Substitutions in a nanobody directed at coagulation factor V

The target is coagulation factor V from Scleractinia, and the binder is a nanobody (VHH). Both are numbered sequentially along the chains shown.

Target sequence: MVCHRPSPILLIGLLCFVLTFGEEGDNGCFEALGIQSGEFDDGEIAASSMLKNFSSTDAWCPPKVDENQYLQVDLSRKTEITKLATQGEIGSKDRHVKTYALLYSDDGKKWKQYESHGKEKIFQANNDSFTVHHNLLDKPLVTRYIRVNPRTWENAICLRLELYGCDV

Starting binder sequence: EVQLVESGGGLVQAGGSLRLSCAASGFTVSRSNMGWYRQAPGKQRVVVASILPNGNTGYANSVKGRFTISRDNAKNTVYLQMNSLKPEDTAVYYCARLRKFSLDRVDSWGQGTQVTVSS

Predicted starting complex, target first:
């Protein structure tokens, strides 16, 4: 449906308001990229392992629980990433990621570790399964592919993820 | 037009219970991330409970085991059952709909309802 300018005739009062994402007076490079909307399909969101019925709006909880697990997002083109937000699995089991590393790639084949001060950055993440934790990147990352690689966790790896940024 | 209307607040003695209601219109509660937030005097507004479209619920540690979020989809209403109330639960309580495409940004707030817990 295409939204139109307000009609000068009051009869309709049909004002098609488009709630634009990221326009709550925020003009910076901090717009949610849409992982929680379910706009990413299976080809754009990949994982080292996942349940068959996983949706990007649910928590990702891989059946294998070790430091080799990752959740990968294909942003479809180079994108500036400025912030991540993470949450555990909403529910009674208290399953969440406590720390993670990031990897990134421009081609999906050659991967680099995200670094801070010349070494791999290990992000502090969640202390419970409910609270959303924000991590602002020291240096914004311009990339197409990003992997979140859990390093420590409580009870199991469970992660809800959102990325924030803007097109370049 | 999106509206969230809270009710059920009031004065209660410590150890007592209250049930807050949030009647929603202009959208479907069962398809939204919904939450209850509270703001104590002089403090920031913080989330205390959340319910997802899939029905899963989550709670801040300070209220876990005492508060229960629920919804009635037929009435398009979200509830917060508050048991074993303490004076530190005294706050204005807000119903909220989270912004689409966000874990934590609120799109719509209710007007708030005061809960006062006396010792």
């Amino acid at each position: 449906m295409v939204c139109h300018r307000p009609s000068p005739i009051l009869l309709i009062g049909l004002l098609c308001f488009v709630l634009t994402f990221g326009e709550e007076g925020d003009n910076g490079c901090f717009e949610a990229l849409g992982i929680q909307s379910g706009e990413f399909d299976d080809g754009e969101i990949a994982a080292s392992s996942m349940l068959k019925n996983f949706s990007s709006t649910d928590a990702w909880c891989p059946p294998k629980v070790d430091e080799n697990q990752y959740l990968q997002v294909d942003l479809s083109r180079k994108t500036e990433i400025t912030k991540l937000a993470t949450q555990g699995e909403i529910g009674s089991k208290d399953r969440h990621v406590k720390t993670y590393a990031l990897l990134y790639s421009d081609d999906g084949k050659k991967w680099k570790q995200y670094e801070s001060h010349g070494k791999e950055k290990i992000f502090q993440a969640n202390n419970d399964s409910f609270t959303v934790h924000h991590n602002l990147l020291d240096k914004p990352l311009v990339t197409r592919y990003i992997r979140v690689n859990p390093r420590t966790w409580e009870n199991a790896i469970c992660l809800r993820l959102e990325l924030y940024g803007c097109d370049v | 037009e999106v509206q969230l209307v809270e009710s059920g607040g009031g004065l209660v003695q410590a150890g007592g219970s209250l049930r807050l209601s949030c009647a929603a219109s202009g959208f479907t509660v069962s398809r939204s991330n919904m939450g209850w937030y509270r703001q104590a005097p002089g403090k920031q507004r913080v989330v205390v409970a959340s319910i997802l479209p899939n029905g899963n619920t989550g709670y801040a540690n300070s209220v876990k085991g005492r508060f229960t979020i629920s919804r009635d989809n037929a009435k398009n209403t979200v509830y917060l059952q508050m048991n074993s109330l303490k004076p530190e639960d005294t706050a204005v309580y807000y119903c909220a709909r989270l912004r689409k495409f966000s874990l934590d940004r609120v799109d719509s707030w209710g007007q708030g309802t005061q809960v006062t817990v006396s010792s």

Every structure and every effect on binding described here is a computational prediction rather than a measurement.

1. The variant carrying the binder substitutions L52V and R105F is predicted to bind less tightly than the starting sequence, which remains the working design. Binder L52, in CDR2, rests against target I90 and R160, while binder R105, in CDR3, lies near the like charge of target K83. Phenylalanine would remove that repulsion, but the shorter valine may not reach the surface that leucine covers. The variant cannot be placed reliably on the target, and the effects of the two substitutions cannot be separated.

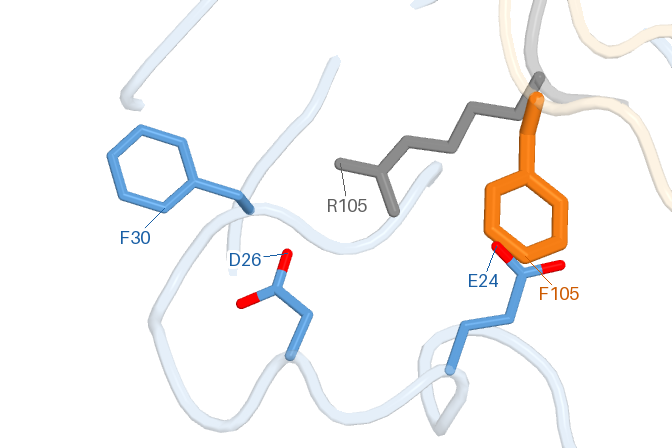
R105F near target E24, D26 and F30, with the variant laid onto the earlier pose and, as in all close-ups, the old side chain gray, the new one orange and target residues blue. These views use one predicted model apiece and draw its polar contacts as dashes; some don't hold up in repeat predictions, and the text doesn't count them.

2. Predicted binding with L52N and N56G worsens sharply, and the pair is set aside. In the working design, both CDR2 residues lie against target I90, and binder N56 also hydrogen-bonds to its backbone. No dependable pose emerges for the variant. A plausible reading is that a polar asparagine at position 52 suits the hydrophobic isoleucine poorly, while glycine at 56 leaves no side chain to meet it.

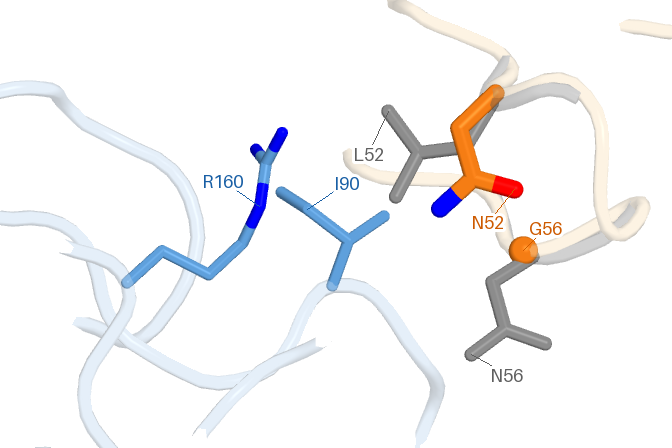
L52N and N56G beside target I90 and R160, with the variant superimposed on the earlier pose.

3. For binding to the target, F101G is predicted to be strongly beneficial, and the variant becomes the working design. The CDR3 phenylalanine lies against target G34, S37 and E39, whereas glycine only grazes the target stretch from G34 to S37, along with E162. Binder K100 now packs against target E39 and forms a salt bridge with it, although binder L103 loses its contact with target Q36. The ring probably fits this polar loop poorly, and its removal may let a charged partner reach the glutamate. A side chain can thus touch the target and still be a liability.

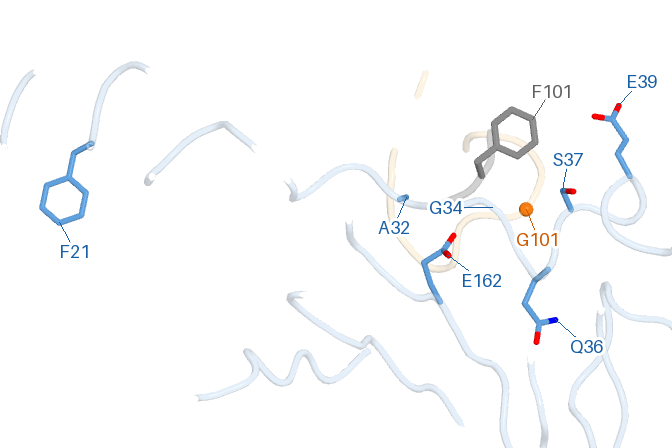
F101G among target residues including G34, Q36, S37, E39 and E162.

4. D104Q is computed to be strongly affinity-reducing and is not kept. Binder D104, in CDR3, sits against target V132 and hydrogen-bonds to target H134. Glutamine can also form hydrogen bonds, but it is longer and uncharged. With no reliable model of the variant complex, the cause must be inferred: either the lost negative charge or the altered reach could disturb the pairing with the histidine.

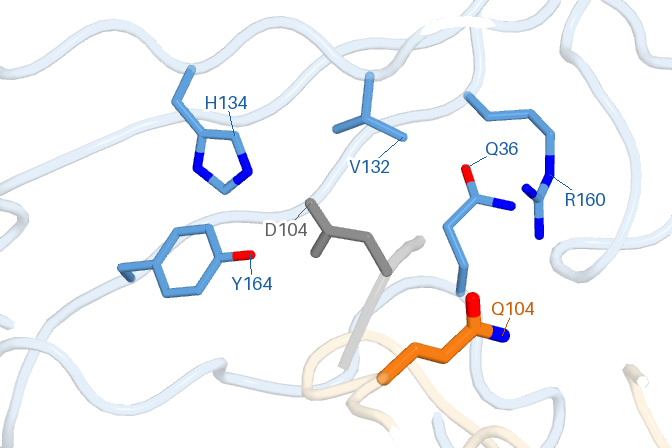
D104Q laid onto the earlier pose, with target Q36, V132, H134, R160 and Y164.

5. Two changes are made to the binder, G101T and L103G, and the predicted outcome is a steep decline, so neither is retained. Binder L103 nestles against target A85, T86, V132, R160, L161 and E162, a patch formed mostly by strands. Glycine would leave that patch uncovered and make CDR3 more flexible, while threonine adds a branched side chain where binder G101 skims the target. The lost leucine is a likely cause, but the variant has no well-defined pose and threonine may contribute.

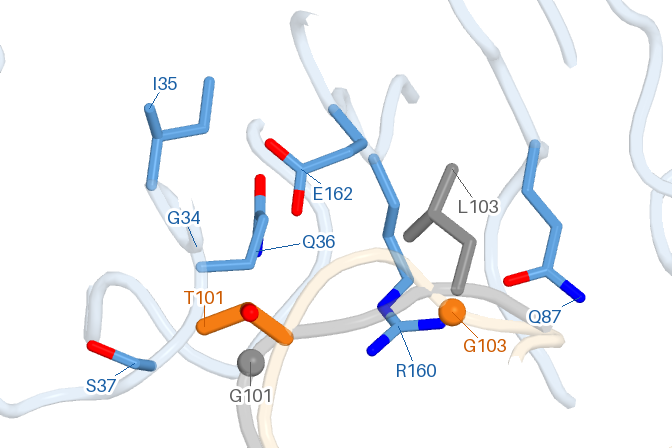
G101T and L103G laid onto the earlier pose, near target residues including Q36, S37, Q87, R160 and E162.

6. R99H and D104E, when placed in the working design, shift predicted binding favorably, and both are carried forward. Binder R99, in CDR3, has no persistent contact, whereas histidine rests on target E39 and hydrogen-bonds to it. Binder E104 preserves the contacts with target V132 and H134 and adds a hydrogen bond to target Y164. Nearby, binder G101 and S102 gain backbone hydrogen bonds to target R160, and binder R105 replaces K100 as the salt-bridge partner of target E39. Packing is lost between binder K100 and that glutamate, and between binder N56 and target I90. Neither substitution can be credited alone, but the tolerance of glutamate suggests that the similarly sized glutamine suffers from its lack of charge.

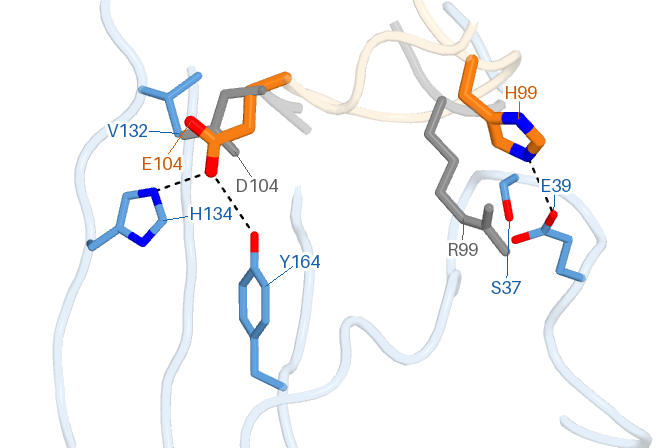
R99H and D104E with target S37, E39, V132, H134 and Y164.

7. The complex between the target and the L103Y variant is predicted to be far weaker than that of the working design, so leucine stays. The leucine fits between target V132 and the strand residues around target T86 and R160. Tyrosine brings a larger, rigid ring and a hydroxyl that needs water or a polar partner. Either feature could be hard to accommodate here, although the variant's placement is too uncertain to show a specific clash.

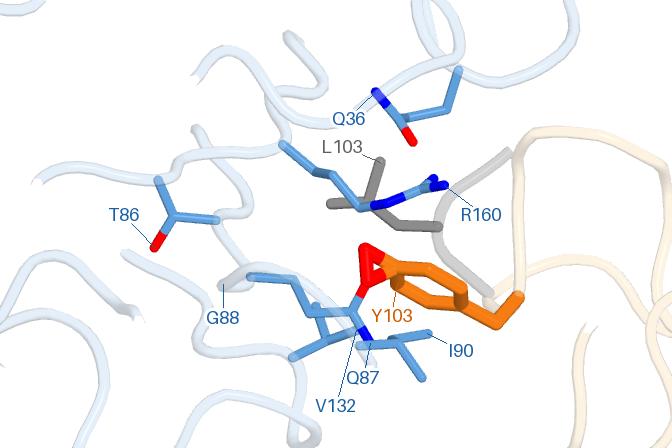
L103Y among target residues including T86, Q87, V132 and R160.

8. Predicted binding with P53S and L98Q improves, and both enter the working design. Binder P53, in CDR2, touches target T57, while serine makes no lasting contact. Binder position 98, in CDR3, has no steady partner on the target as either leucine or glutamine. The backbone hydrogen bond from binder G101 to target R160 also disappears. The contacts therefore do not explain the gain, and an effect on loop conformation is only a conjecture.

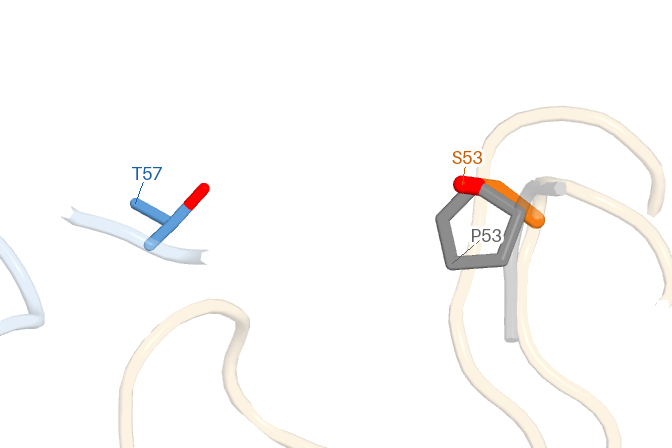
P53S beside target T57.

9. For binding to the target, H99Y is predicted to be harmful, and histidine is retained. Like histidine, tyrosine lies against target E39 and hydrogen-bonds to it. It also reaches target S37, and binder G101 regains its backbone hydrogen bond to target R160. Nothing in these contacts accounts for the decline, which shows that a more extensive interface need not be a more favorable one.

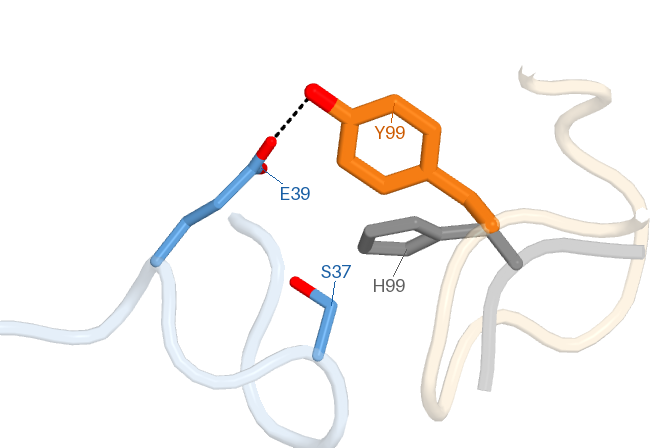
H99Y with target S37 and E39.

10. The pair G58V and Y59R is computed to be strongly affinity-reducing and is dropped. Both CDR2 residues make only glancing contact in the working design, binder G58 with target I90 and F130, and binder Y59 with F130 alone. Valine may crowd this approach or disfavor a backbone shape open to glycine, and arginine brings a charge near a hydrophobic surface. The variant yields no trustworthy pose with which to distinguish these possibilities.

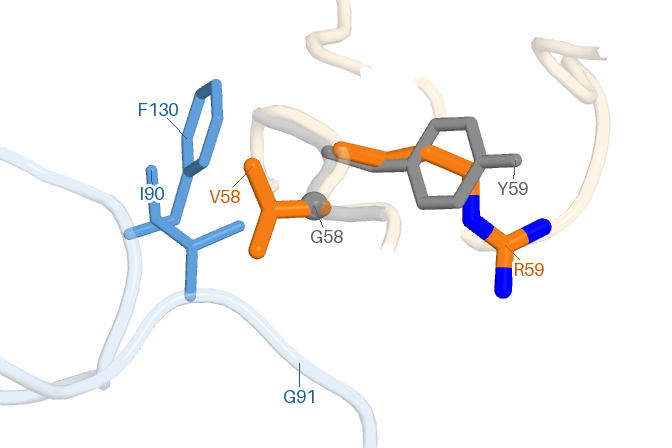
G58V and Y59R superimposed on the earlier pose, with target I90, G91 and F130.

11. The binder receives G101Q and S102D, and the predicted outcome is a large decline, leaving the working design unchanged. Binder Q101 lies against target S37. Binder D102 gives up the serine's backbone hydrogen bond to target R160, instead touching target A32 and Y164 and hydrogen-bonding to the latter. The binder also shifts on the target: its E104 forms a salt bridge with target K83, its A60 meets target F130, and its N56 moves its packing from target G91 to I90. Hydrogen bonds are lost from binder N61 to target D128 and from binder H99 to target E39. The new contacts apparently do not compensate for the disturbed arrangement.

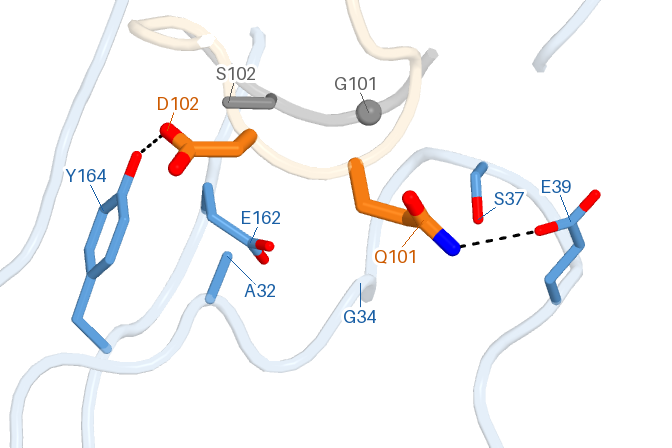
G101Q and S102D near target residues including A32, S37, E39 and Y164, with the old binder laid onto the new pose.

12. L103F, when placed in the working design, shifts predicted binding unfavorably and is not adopted. Phenylalanine touches everything that leucine does, which by now includes target Q87, and adds target Q36. However, the neighboring binder E104 loses its contacts with target V132 and H134, and the backbone hydrogen bond to target R160 passes from binder S102 to G101. The ring seems to fit only at the expense of the residues flanking it.

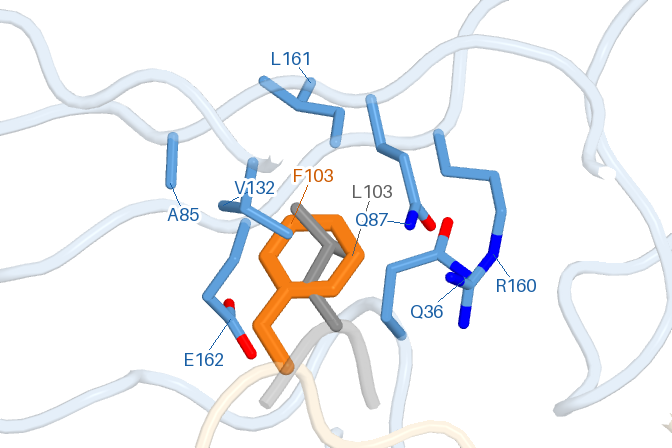
L103F among target residues including Q36, A85, Q87, V132 and R160.

13. The variant with N33D and G101F is predicted to bind less tightly than the working design and is set aside. Binder position 33, in CDR1, makes no sustained contact before or after. The restored phenylalanine rests on target S37 and T57, with a main-chain hydrogen bond to S37, while binder H99 no longer packs against target E39. This agrees with the earlier benefit of removing the ring, although the new charge at position 33 may also matter.

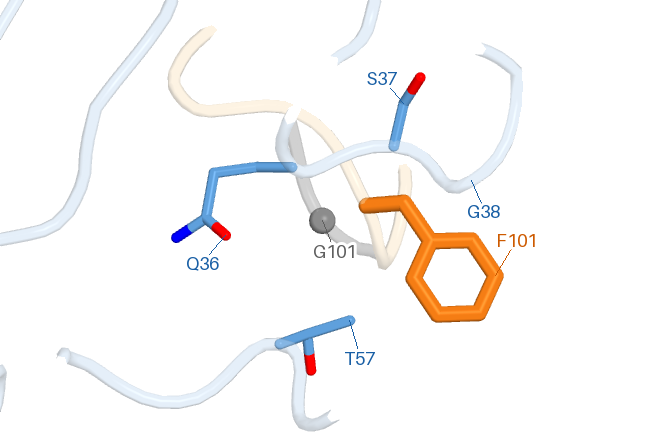
G101F with target Q36, S37, G38 and T57, the old binder being laid onto the new pose.

14. Predicted binding with Y59Q holds at about the same level, and the working design keeps its tyrosine. Either residue only brushes target F130, so the aromatic ring appears to contribute little. This tolerance makes G58V the more likely cause of the loss in variant 10, without excluding a penalty specific to arginine.

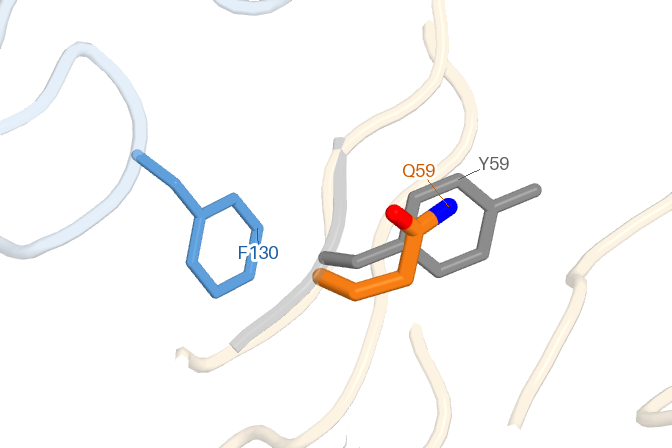
Y59Q beside target F130.

15. For binding to the target, Y59T with L103I is predicted to be harmful, and neither is kept. Binder T59 stays as marginal to target F130 as tyrosine is, while binder A60 gains contact with that ring. Isoleucine at 103 no longer reaches target Q87 or L161, and binder E104 loses its packing against target V132. Since position 59 tolerates glutamine, isoleucine is the likelier cause. It matches leucine in size but branches nearer the backbone, which may suit the patch less well.

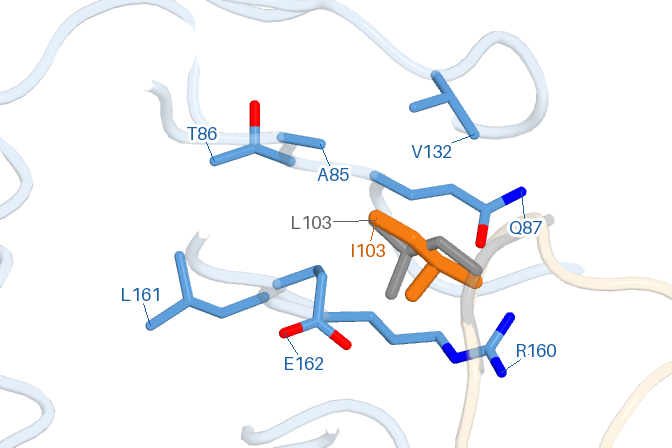
L103I among target residues including A85, Q87, V132, R160 and L161.

16. The combination of L103Y and E104Q is computed to be strongly affinity-reducing and is not carried forward. In a shifted pose, tyrosine retains contact with target Q87, V132 and R160 but leaves A85, T86, L161 and E162. Glutamine touches target H134 but hydrogen-bonds to target Y164 instead. Binder S102 loses its hydrogen bond to target R160 and binder R105 its salt bridge to target E39, though binder N56 gains packing against target I90. The result is consistent with variants 7 and 4, in which each of these side chains is strongly disfavored on its own.

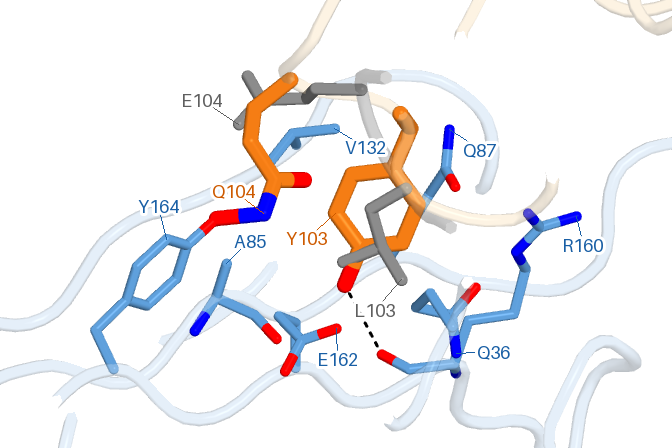
L103Y and E104Q with target residues including Q87, V132, R160 and Y164.

17. The binder receives G101D and L103A, and the predicted outcome is a sharp decline, so the working design stands. Aspartate meets target Q36 and S37 and makes a backbone hydrogen bond to target R160, but its charge lies close to that of target E162. Alanine only skims target Q87, V132 and R160. Elsewhere, binder E104 gains packing against target H134, and binder N56 loses it against target G91. Charge repulsion and an underfilled patch are both plausible causes.

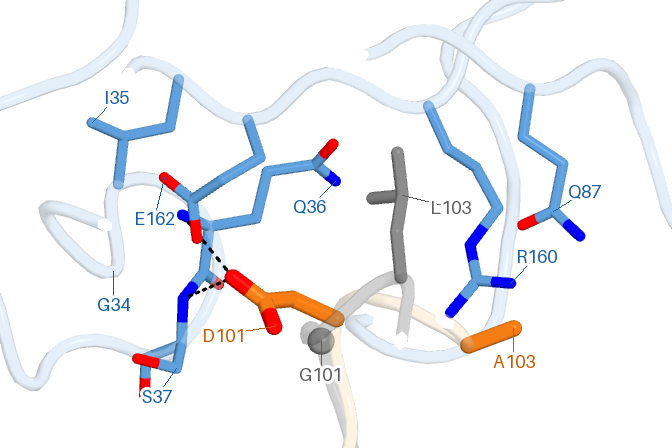
G101D and L103A among target residues including Q36, S37, Q87, R160 and E162.

The best design of the series is variant 8, which carries P53S, L98Q, R99H, F101G and D104E. It is predicted to bind far better than the starting sequence, and its interface is modelled with confidence.

Final binder sequence: EVQLVESGGGLVQAGGSLRLSCAASGFTVSRSNMGWYRQAPGKQRVVVASILSNGNTGYANSVKGRFTISRDNAKNTVYLQMNSLKPEDTAVYYCARQHKGSLERVDSWGQGTQVTVSS

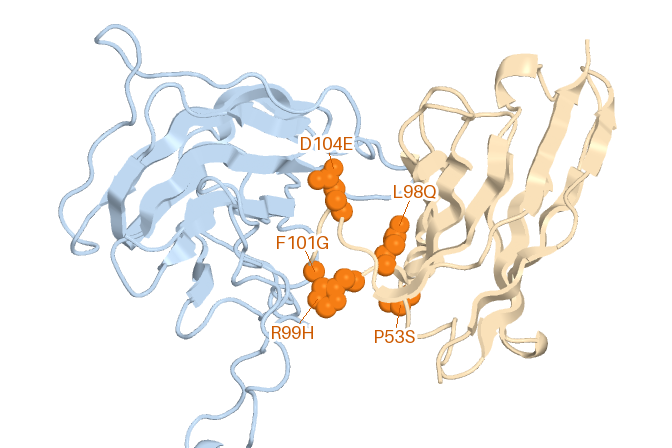
The whole final complex, with the target pale blue, the binder pale orange and the side chains that differ from the start shown as orange spheres.

The predictions favor a binder whose CDR3 sets a leucine at position 103 against target A85 to Q87, V132 and R160 to E162. Aromatic replacements are disfavored on their own, tyrosine strongly, and variants containing isoleucine, alanine or glycine there also decline. Binder position 104 appears to need an acidic side chain that hydrogen-bonds to target H134. Glycine is preferred at 101, next to a serine at 102 whose backbone bonds to target R160. Target E39 is met by binder R105 and H99, with histidine favored over tyrosine.

Outside CDR3, the favored design places binder L52, N56 and T57 along target I90 and G91, binder V47 and S50 against target F130, and binder N61 at target D128, although no variant tests these contacts individually. Binder position 59 tolerates glutamine, and S53 and Q98 are favored as a pair without any steady contact. The predictions argue against bulk at 101, a different size or shape at 103 and a neutral amide at 104. On the weaker evidence of paired substitutions, they also argue against an acid at 101 or 102, replacing L52 or N56, and enlarging G58.